Scientist: The target is phosphoribosyl-ATP pyrophosphatase from Coriobacteriia, an enzyme of histidine biosynthesis. The site is a largely helical surface mixing charged and aromatic side chains, and the binder is an antibody Fv.

Target sequence: MGVRTANVQDGNIGQTMEGLAATIHGRREASPEASYTAKLLQGEEDSLLKKVIEEAGEVVMACKDNDRDHIRYEAGDLVYHLLVVLERYGVTIDELAGELNARMK

Starting design: VH: EVQLVESGGGLVQPGGSLRLSCAASGYTFTSYAINWVRQAPGKGLEWVGRIETDDGDTQYSGKFKGRFTISADTSKNTAYLQMNSLRAEDTAVYYCARSPQYSGGLRGVWGQGTLVTVSS VL: DIQMTQSPSSLSASVGDRVTITCRSSQSYTDPFPFYYVEWYQQKPGKAPKLLIYKDFNLQSGVPSRFSGSGSGTDFTLTISSLQPEDFATYYCFQYLLDSNTFGQGTKVEIK

A model of the two together, with the target as the first chain:
């Protein structure tokens, strides 16, 4: 079986999420021909929204396969697309953190 | 046990119309999308379009938009490909293939195909 | 729309050889990181295509582990690590994105 992502090392999820969110934000006005993120942000609404459903389904299938590397790969795709949704509707990652923090108390 | 069976192929003259059927069995029809893929004799595969069977949403290859229409009848567990204004280059084996709902992949079961011949 | 250029068009190889088939997408999907959305299919004469690799790198259940998928930039690769007699077939890549769904033109593998 092929290796999905080589040399994966553990990281700081908070820093990674902040960095990815900032990158996505910077693509608001980029060319859709050059940027997949720009294409999602500027394209038809349902095209982006259905990607969340698609990638969630991939996570489910990866879990049924009990394949940790596959789960990690698809979870990354799901998180990315969710962040693009948040950007498109003007919800910041800090607002998301606020929502979750409020519920954890 | 999951099966897709295409039917409705045959000989038709240029400019004619034909409706193909894709009868599905062995699974919950509205849980998966249905795609149409064709293959001209001796040639490669070509994606035609898909239908999301739960809400009827469709997507088409730009090559066929306007001439081909995909539909589904959930009461019969059947998807359809309506082909109009047929041309000689539309001669092909037509397959249906199921995929996860809201996914562009063709993952899963394919039918055996039905031959459409467009000839004077 | 996206063009998928598959190479080679055909090849002839011996049992036991490592075989590599490449598809190249006409459009880049590397920003912010690579997005492939590629599948690989095997088709034997008179039969419907059979899924080998789904969503880039995932081996379909029941497919021998000698098959693998990989990608780099706009290039996607199917590898057969040790060719077997039953691997005589035509292989297709398929890229699926938003508004574009495109097969490569196919690679015919003949066993010497």
């Amino acid at each position: 079986m092929g290796v999905r992502t080589a040399n994966v090392q553990d990281g700081n999820i908070g820093q990674t999420m902040e960095g990815l969110a900032a990158t996505i934000h910077g693509r608001r006005e980029a060319s859709p021909e050059a940027s997949y993120t720009a294409k999602l942000l500027q394209g038809e609404e349902d095209s982006l929204l259905k990607k969340v459903i698609e990638e969630a389904g991939e996570v489910v299938m990866a879990c049924k396969d009990n394949d940790r590397d596959h789960i990690r790969y698809e979870a990354g795709d799901l998180v990315y697309h969710l962040l693009v949704v948040l950007e498109r509707y003007g919800v910041t990652i800090d607002e998301l953190a606020g929502e979750l923090n409020a519920r954890m108390k | 046990e999951v099966q897709l069976v295409e039917s409705g192929g045959g000989l038709v003259q240029p400019g004619g119309s034909l409706r193909l059927s894709c009868a599905a069995s062995g699974y919950t029809f509205t849980s998966y999308a249905i795609n149409w893929v064709r293959q001209a004799p001796g040639k490669g595969l070509e994606w035609v379009g898909r239908i999301e069977t739960d809400d009827g949403d469709t997507q088409y290859s730009g090559k066929f938009k306007g001439r081909f229409t995909i539909s589904a009848d959930t009461s019969k567990n059947t998807a359809y490909l309506q082909m109009n204004s047929l041309r000689a280059e539309d001669t092909a084996v037509y397959y249906c293939a199921r995929s996860p709902q809201y996914s562009g992949g063709l993952r899963g079961v394919w039918g055996q195909g039905t031959l459409v011949t467009v000839s004077s | 729309d996206i063009q998928m250029t598959q190479s080679p068009s055909s090849l002839s190889a011996s049992v036991g050889d490592r075989v590599t088939i490449t598809c190249r997408s006409s459009q880049s999907y590397t920003d912010p990181f690579p997005f492939y959305y590629v599948e690989w299919y095997q088709q034997k004469p008179g039969k419907a295509p059979k899924l080998l690799i789904y969503k880039d790198f995932n081996l379909q259940s029941g497919v021998p582990s000698r098959f693998s998928g990989s990608g780099s930039g706009t290039d996607f690769t199917l590898t057969i690590s040790s060719l077997q007699p039953e691997d005589f077939a035509t292989y297709y890549c398929f890229q699926y994105l938003l508004d574009s769904n495109t097969f490569g033109q196919g690679t015919k593998v003949e066993i010497k």

Colleague: Every structure and outcome we discuss comes from computational prediction rather than measurement. Numbering runs sequentially along each chain, not by an antibody scheme. Each round modifies the template, the best design so far.

Scientist: Does VL Phe35→Tyr hurt or help binding?

Colleague: It is predicted to hurt badly. In CDR-L1, the phenylalanine rests against target Tyr36 and Tyr80. Tyrosine adds only a hydroxyl, yet the complex no longer has a reliable pose. Perhaps this spot cannot accommodate the extra length or polarity.

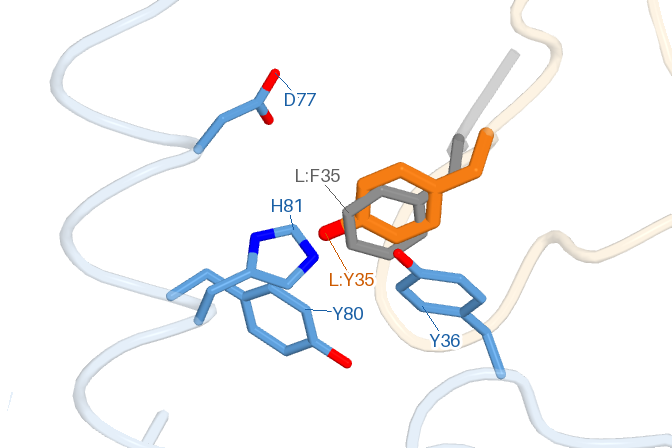
VL Phe35→Tyr, with the old side chain gray, the new one orange, and target Tyr36, Asp77, Tyr80 and His81 blue. These views use one predicted model apiece and draw its polar contacts as dashes; the text goes by what most predictions agree on, which may be fewer bonds.

Scientist: Would VL Leu98→Phe make the binder better?

Colleague: Probably not; it looks worse in the prediction. This CDR-L3 leucine touches target Tyr36, Lys39, Leu40 and Lys51. Phenylalanine keeps the others but loses Lys51, suggesting that a flat ring fits less well than a branched chain.

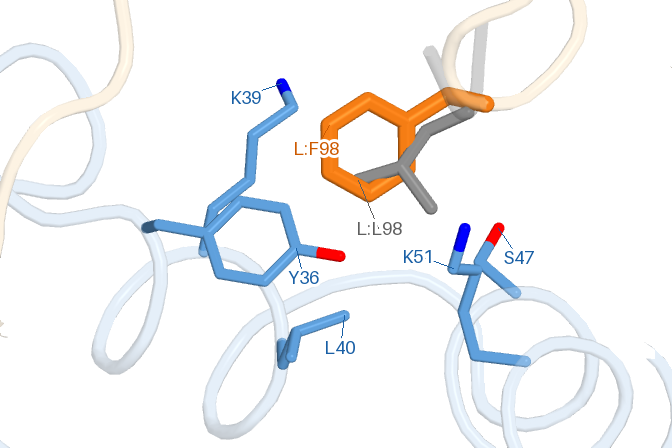
VL Leu98→Phe beside target Tyr36, Lys39, Leu40 and Lys51.

Scientist: Evaluate the effect of VL Tyr37→Gly on affinity.

Colleague: Predicted affinity decreases sharply. This CDR-L1 tyrosine lies against target Lys51 and hydrogen-bonds to both Lys51 and Glu55. Glycine has no side chain for either job, which may be why the variant cannot be placed with confidence.

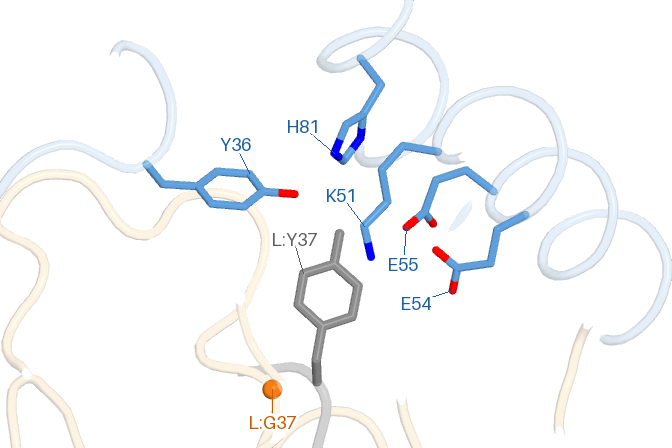
VL Tyr37→Gly near target Lys51, Glu54 and Glu55.

Scientist: Is combining VL Phe35→Gly, Tyr54→Ile, Phe57→Met and Tyr96→Thr an improvement?

Colleague: No, a large predicted regression. Besides the ring at VL 35, this removes framework Tyr54, which hydrogen-bonds to target Asp65 and touches His70. CDR-L2 Phe57, lying against target Arg4 and Tyr73, also goes, as does CDR-L3 Tyr96, which grazes target Glu54. No dependable pose emerges. Losing so much aromatic surface is plausibly costly, but no single substitution can be blamed.

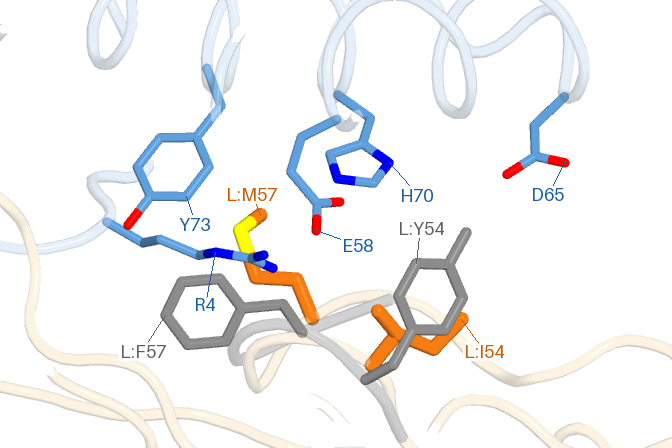
VL Phe57→Met and Tyr54→Ile with target Arg4, Asp65, His70 and Tyr73.

Scientist: Say whether VH Asp57→Lys with VL Phe35→Gln, Tyr37→Arg and Asn58→Thr hurts or helps.

Colleague: It hurts, according to the prediction. In the template, VH Asp57 in CDR-H2 forms a salt bridge with target Lys50, and VL Asn58 in CDR-L2 hydrogen-bonds to target Arg4 and His70. The new positive charges might repel target Lys50 and Lys51, while glutamine makes VL 35 polar. The pose is too uncertain to confirm any of this.

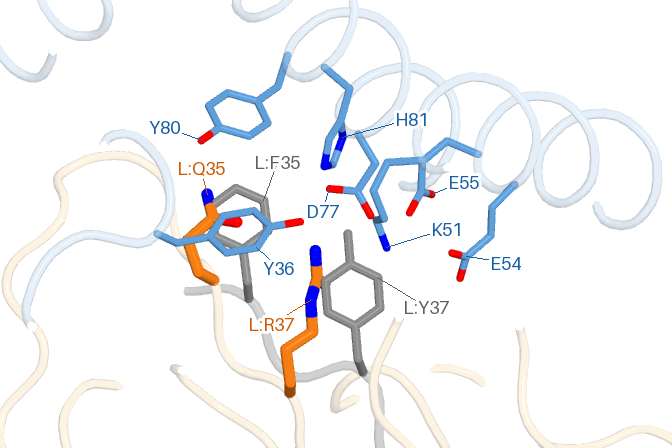
VL Tyr37→Arg and Phe35→Gln among target Tyr36, Lys51, Glu55 and Tyr80.

Scientist: Would VH Asp57→Gly and Tyr102→Ser, plus VL Tyr29→Ala and Phe57→Leu, make it better?

Colleague: Probably not; modelled binding looks far worse. VH Tyr102 in CDR-H3 normally leans on target Lys50 and Ile53, and VL Tyr29 in CDR-L1 on target Tyr36. Both rings disappear, along with the one at VL 57 and the charge at VH 57. Without a trustworthy pose or separate variants, these losses cannot be untangled. The starting design remains the template.

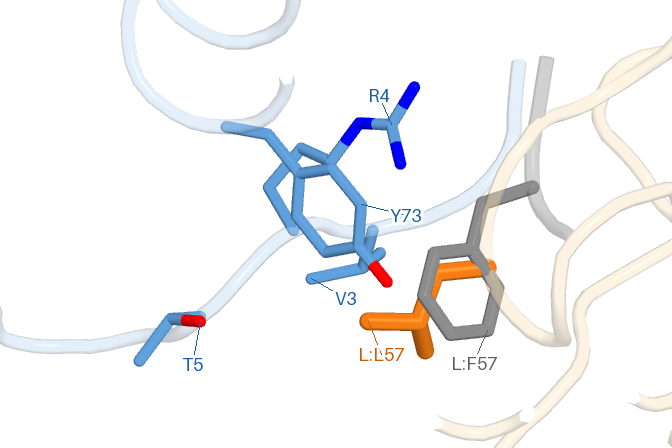
VL Phe57→Leu beside target Arg4 and Tyr73.

Scientist: What does VH Pro100→Arg do to affinity?

Colleague: Predicted affinity increases. The CDR-H3 proline has no lasting contact with the target. Arginine forms a salt bridge with target Glu58, hydrogen-bonds to the backbone of Glu54 and lies over Gly57. A long, positive side chain seems well suited to this acidic helix, where the glycine leaves room for a close approach. This becomes the template.

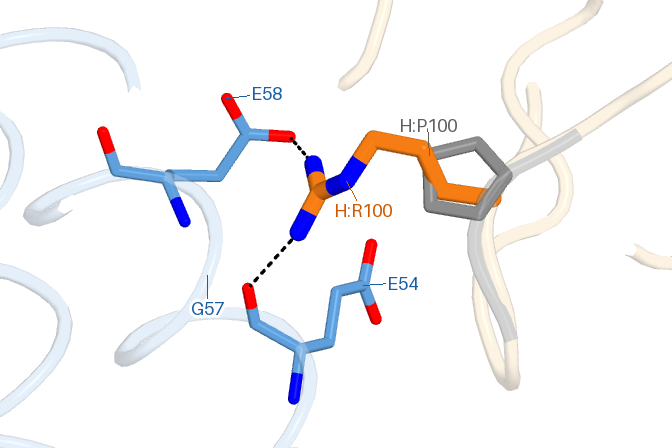
VH Pro100→Arg with target Glu54, Gly57 and Glu58.

Scientist: Does VL Phe35→Val represent an improvement?

Colleague: Yes, a predicted improvement, and it is carried forward. Valine keeps the contact with target Tyr36 but gives up Tyr80. Nearby, VL Pro32 leaves target Leu20 and Tyr80, while VL Thr30 gains hydrogen bonds to target Arg27. VH Asp55 also gains a salt bridge with target Lys50. Given the tyrosine result, a compact nonpolar side chain may let the loop settle more comfortably.

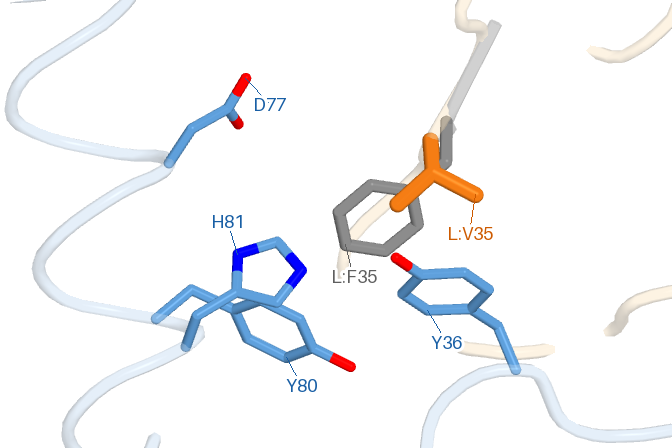
VL Phe35→Val near target Tyr36 and Tyr80.

Scientist: Does VL Phe33→Trp hurt or help?

Colleague: It hurts predicted binding greatly. This CDR-L1 phenylalanine sits against target Leu20 and Tyr80. Tryptophan keeps both, reaches Gly76 and hydrogen-bonds to Asp77. Meanwhile, the bonds just gained by VL Thr30 and VH Asp55 disappear. The local contacts look richer, so they do not explain the drop.

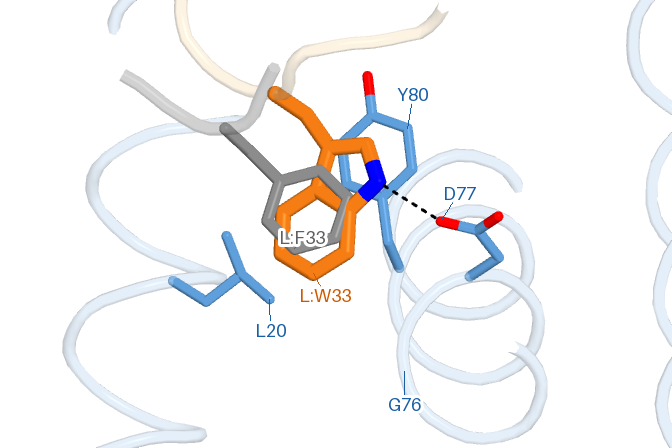
VL Phe33→Trp among target Leu20, Gly76, Asp77 and Tyr80.

Scientist: Would VH Gln101→Leu with VL Pro32→Val, Phe33→Trp and Val38→Ile make the binder better?

Colleague: Probably, yes; predicted binding improves, and all four enter the template. VL Val32 keeps proline's contact with target Thr23 and adds Arg27. VL Trp33 nestles against target Leu20, Gly76, Asp77 and Tyr80, again hydrogen-bonding to Asp77. Neither VH 101 nor VL 38 touches the target consistently, before or after. Elsewhere, VH Arg100 reaches target Met61, the VH Gly104 backbone bonds to target Glu54, and VL Tyr29 meets target Glu33.

Scientist: Why the difference from tryptophan alone?

Colleague: The same VL Thr30 and VH Asp55 bonds vanish in both rounds, so they cannot account for it. Replacing the rigid neighboring proline may help the loop accommodate tryptophan, but no variant isolates that effect.

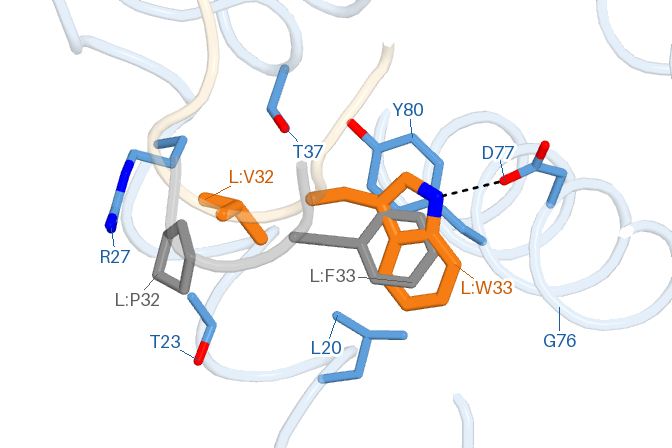
VL Phe33→Trp and Pro32→Val with target Leu20, Thr23, Arg27, Asp77 and Tyr80.

Scientist: Evaluate the effect of VL Asp56→Glu.

Colleague: Computed affinity decreases steeply. This CDR-L2 aspartate hydrogen-bonds to target Tyr73, whereas glutamate finds no stable partner. VL Tyr29 also loses its contact with target Glu33 and its backbone bond to Tyr36, although VL Leu98 picks up target Lys51. Since the charge is unchanged, the extra length is the likely problem.

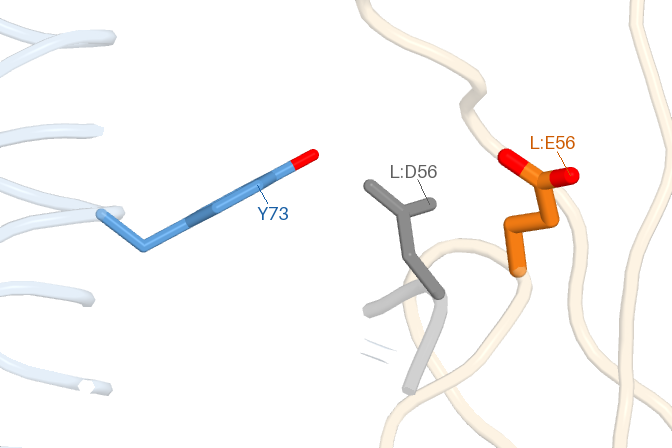
VL Asp56→Glu beside target Tyr73.

Scientist: Is the VH Ser103→Arg variant an improvement?

Colleague: No, a large predicted regression. The small CDR-H3 serine fits against target Glu54, while arginine merely brushes Ser47. VH Gly104 loses its bond to target Glu54, VH Arg100 leaves Met61, and VL Tyr29 leaves Glu33. New contacts with target Lys50 and Lys51 do not compensate. Even beside an acidic residue, arginine probably needs more room than this position offers.

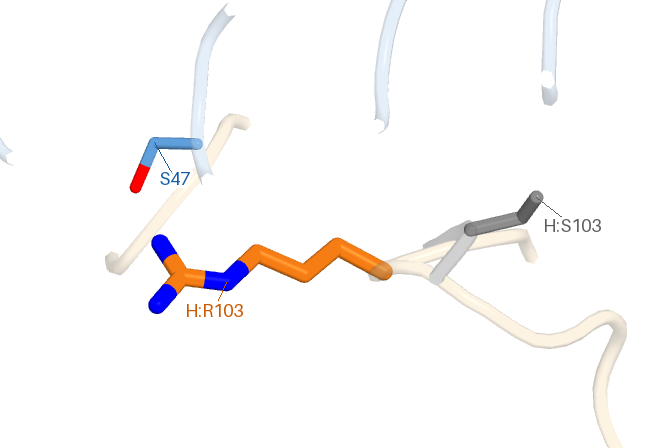
VH Ser103→Arg near target Ser47, with the old binder overlaid on the new pose.

Scientist: Say whether VL Tyr37→Leu hurts or helps.

Colleague: It is expected to hurt severely. The hydrogen bonds to target Lys51 and Glu55 are gone, and leucine only skims Lys51. VH Arg100 and Gly104 also lose their respective contacts with target Met61 and Glu54. Together with the glycine result, this suggests that the position needs tyrosine's reach and hydroxyl, which hydrophobic bulk cannot replace.

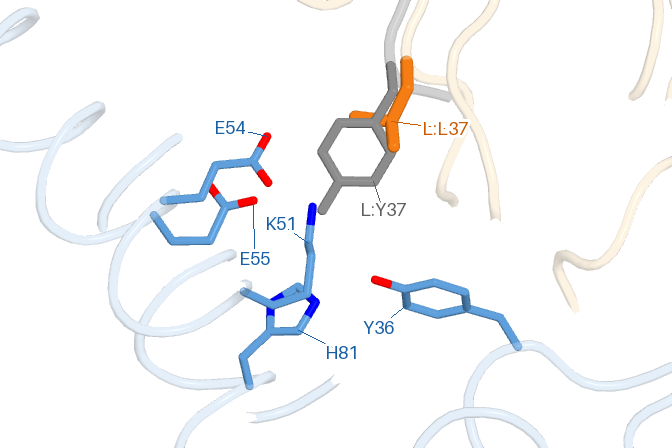
VL Tyr37→Leu near target Lys51, Glu54 and Glu55.

Scientist: Would VL Phe57→Ala make it better?

Colleague: Probably not; predicted binding looks worse. Alanine touches target Gly2 instead of Arg4 and Tyr73. Target Arg4 trades its hydrogen bond with VL Asn58 for contacts with VL Tyr36, Asp56 and Gly71, and VL Tyr29 loses target Glu33. The rearrangement apparently cannot make up for the ring's broad surface.

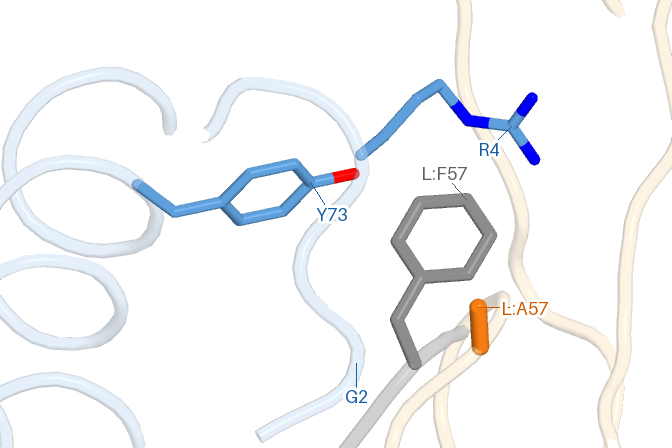
VL Phe57→Ala with target Gly2, Arg4 and Tyr73.

Scientist: How does VH Arg100→Pro affect affinity?

Colleague: Predicted affinity decreases. Restoring proline removes this position's contacts with target Glu54, Gly57, Glu58 and Met61, and the VH Gly104 backbone bond goes too. VH Ser103 gains a hydrogen bond to target Glu54, and salt bridges form elsewhere with target Lys50 and Lys39, but they seem insufficient. The reversal supports arginine's value in this template as well.

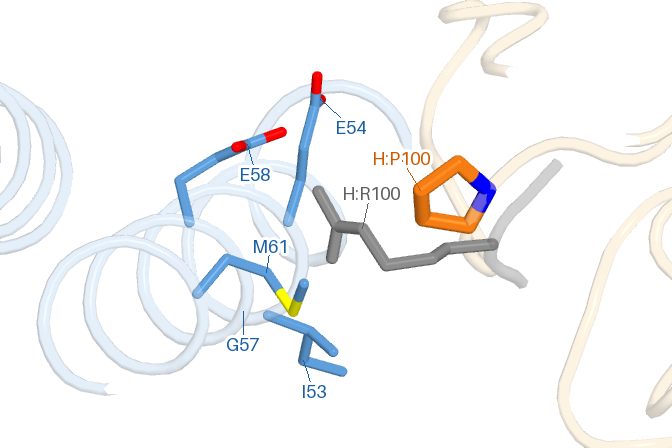
VH Arg100→Pro beside target Glu54, Gly57, Glu58 and Met61.

Scientist: Which design is best overall?

Colleague: The one carrying VH Pro100→Arg and Gln101→Leu with VL Pro32→Val, Phe33→Trp, Phe35→Val and Val38→Ile. It is predicted to bind far better than the start, with a confidently modelled interface.

Final design: VH: EVQLVESGGGLVQPGGSLRLSCAASGYTFTSYAINWVRQAPGKGLEWVGRIETDDGDTQYSGKFKGRFTISADTSKNTAYLQMNSLRAEDTAVYYCARSRLYSGGLRGVWGQGTLVTVSS VL: DIQMTQSPSSLSASVGDRVTITCRSSQSYTDVWPVYYIEWYQQKPGKAPKLLIYKDFNLQSGVPSRFSGSGSGTDFTLTISSLQPEDFATYYCFQYLLDSNTFGQGTKVEIK

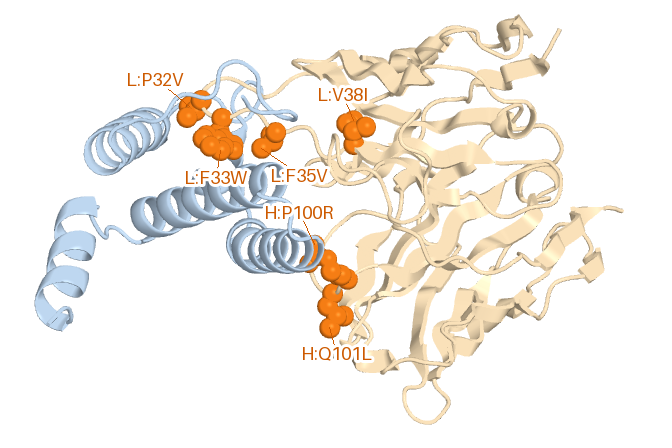
The whole final complex, with the target pale blue, the binder pale orange and side chains that differ from the start as orange spheres.

Scientist: So what does this target want from a binder?

Colleague: The predictions favor well-placed positive charge against its acidic helices, notably arginine at VH 100 facing target Glu58. VH Arg107 also pairs with Glu58, and VL Lys55 with target Glu55, Glu74 and Asp77, though neither is varied here.

They favor tyrosine at VL 37 for target Lys51 and Glu55, a short aspartate at VL 56 for Tyr73, and phenylalanine at VL 57 for Arg4 and Tyr73. Around target Tyr36, they prefer branched nonpolar side chains: valine at VL 35 and leucine at VL 98. The patch around target Leu20 and Tyr80 takes an aromatic at VL 33, with tryptophan favored only alongside its companion substitutions.

They argue against stripping the rings from VL 37 and 57, or enlarging VL 35, VL 56, VL 98 or VH 103. At these positions, shape appears to matter even when the charge or hydrophobicity looks suitable.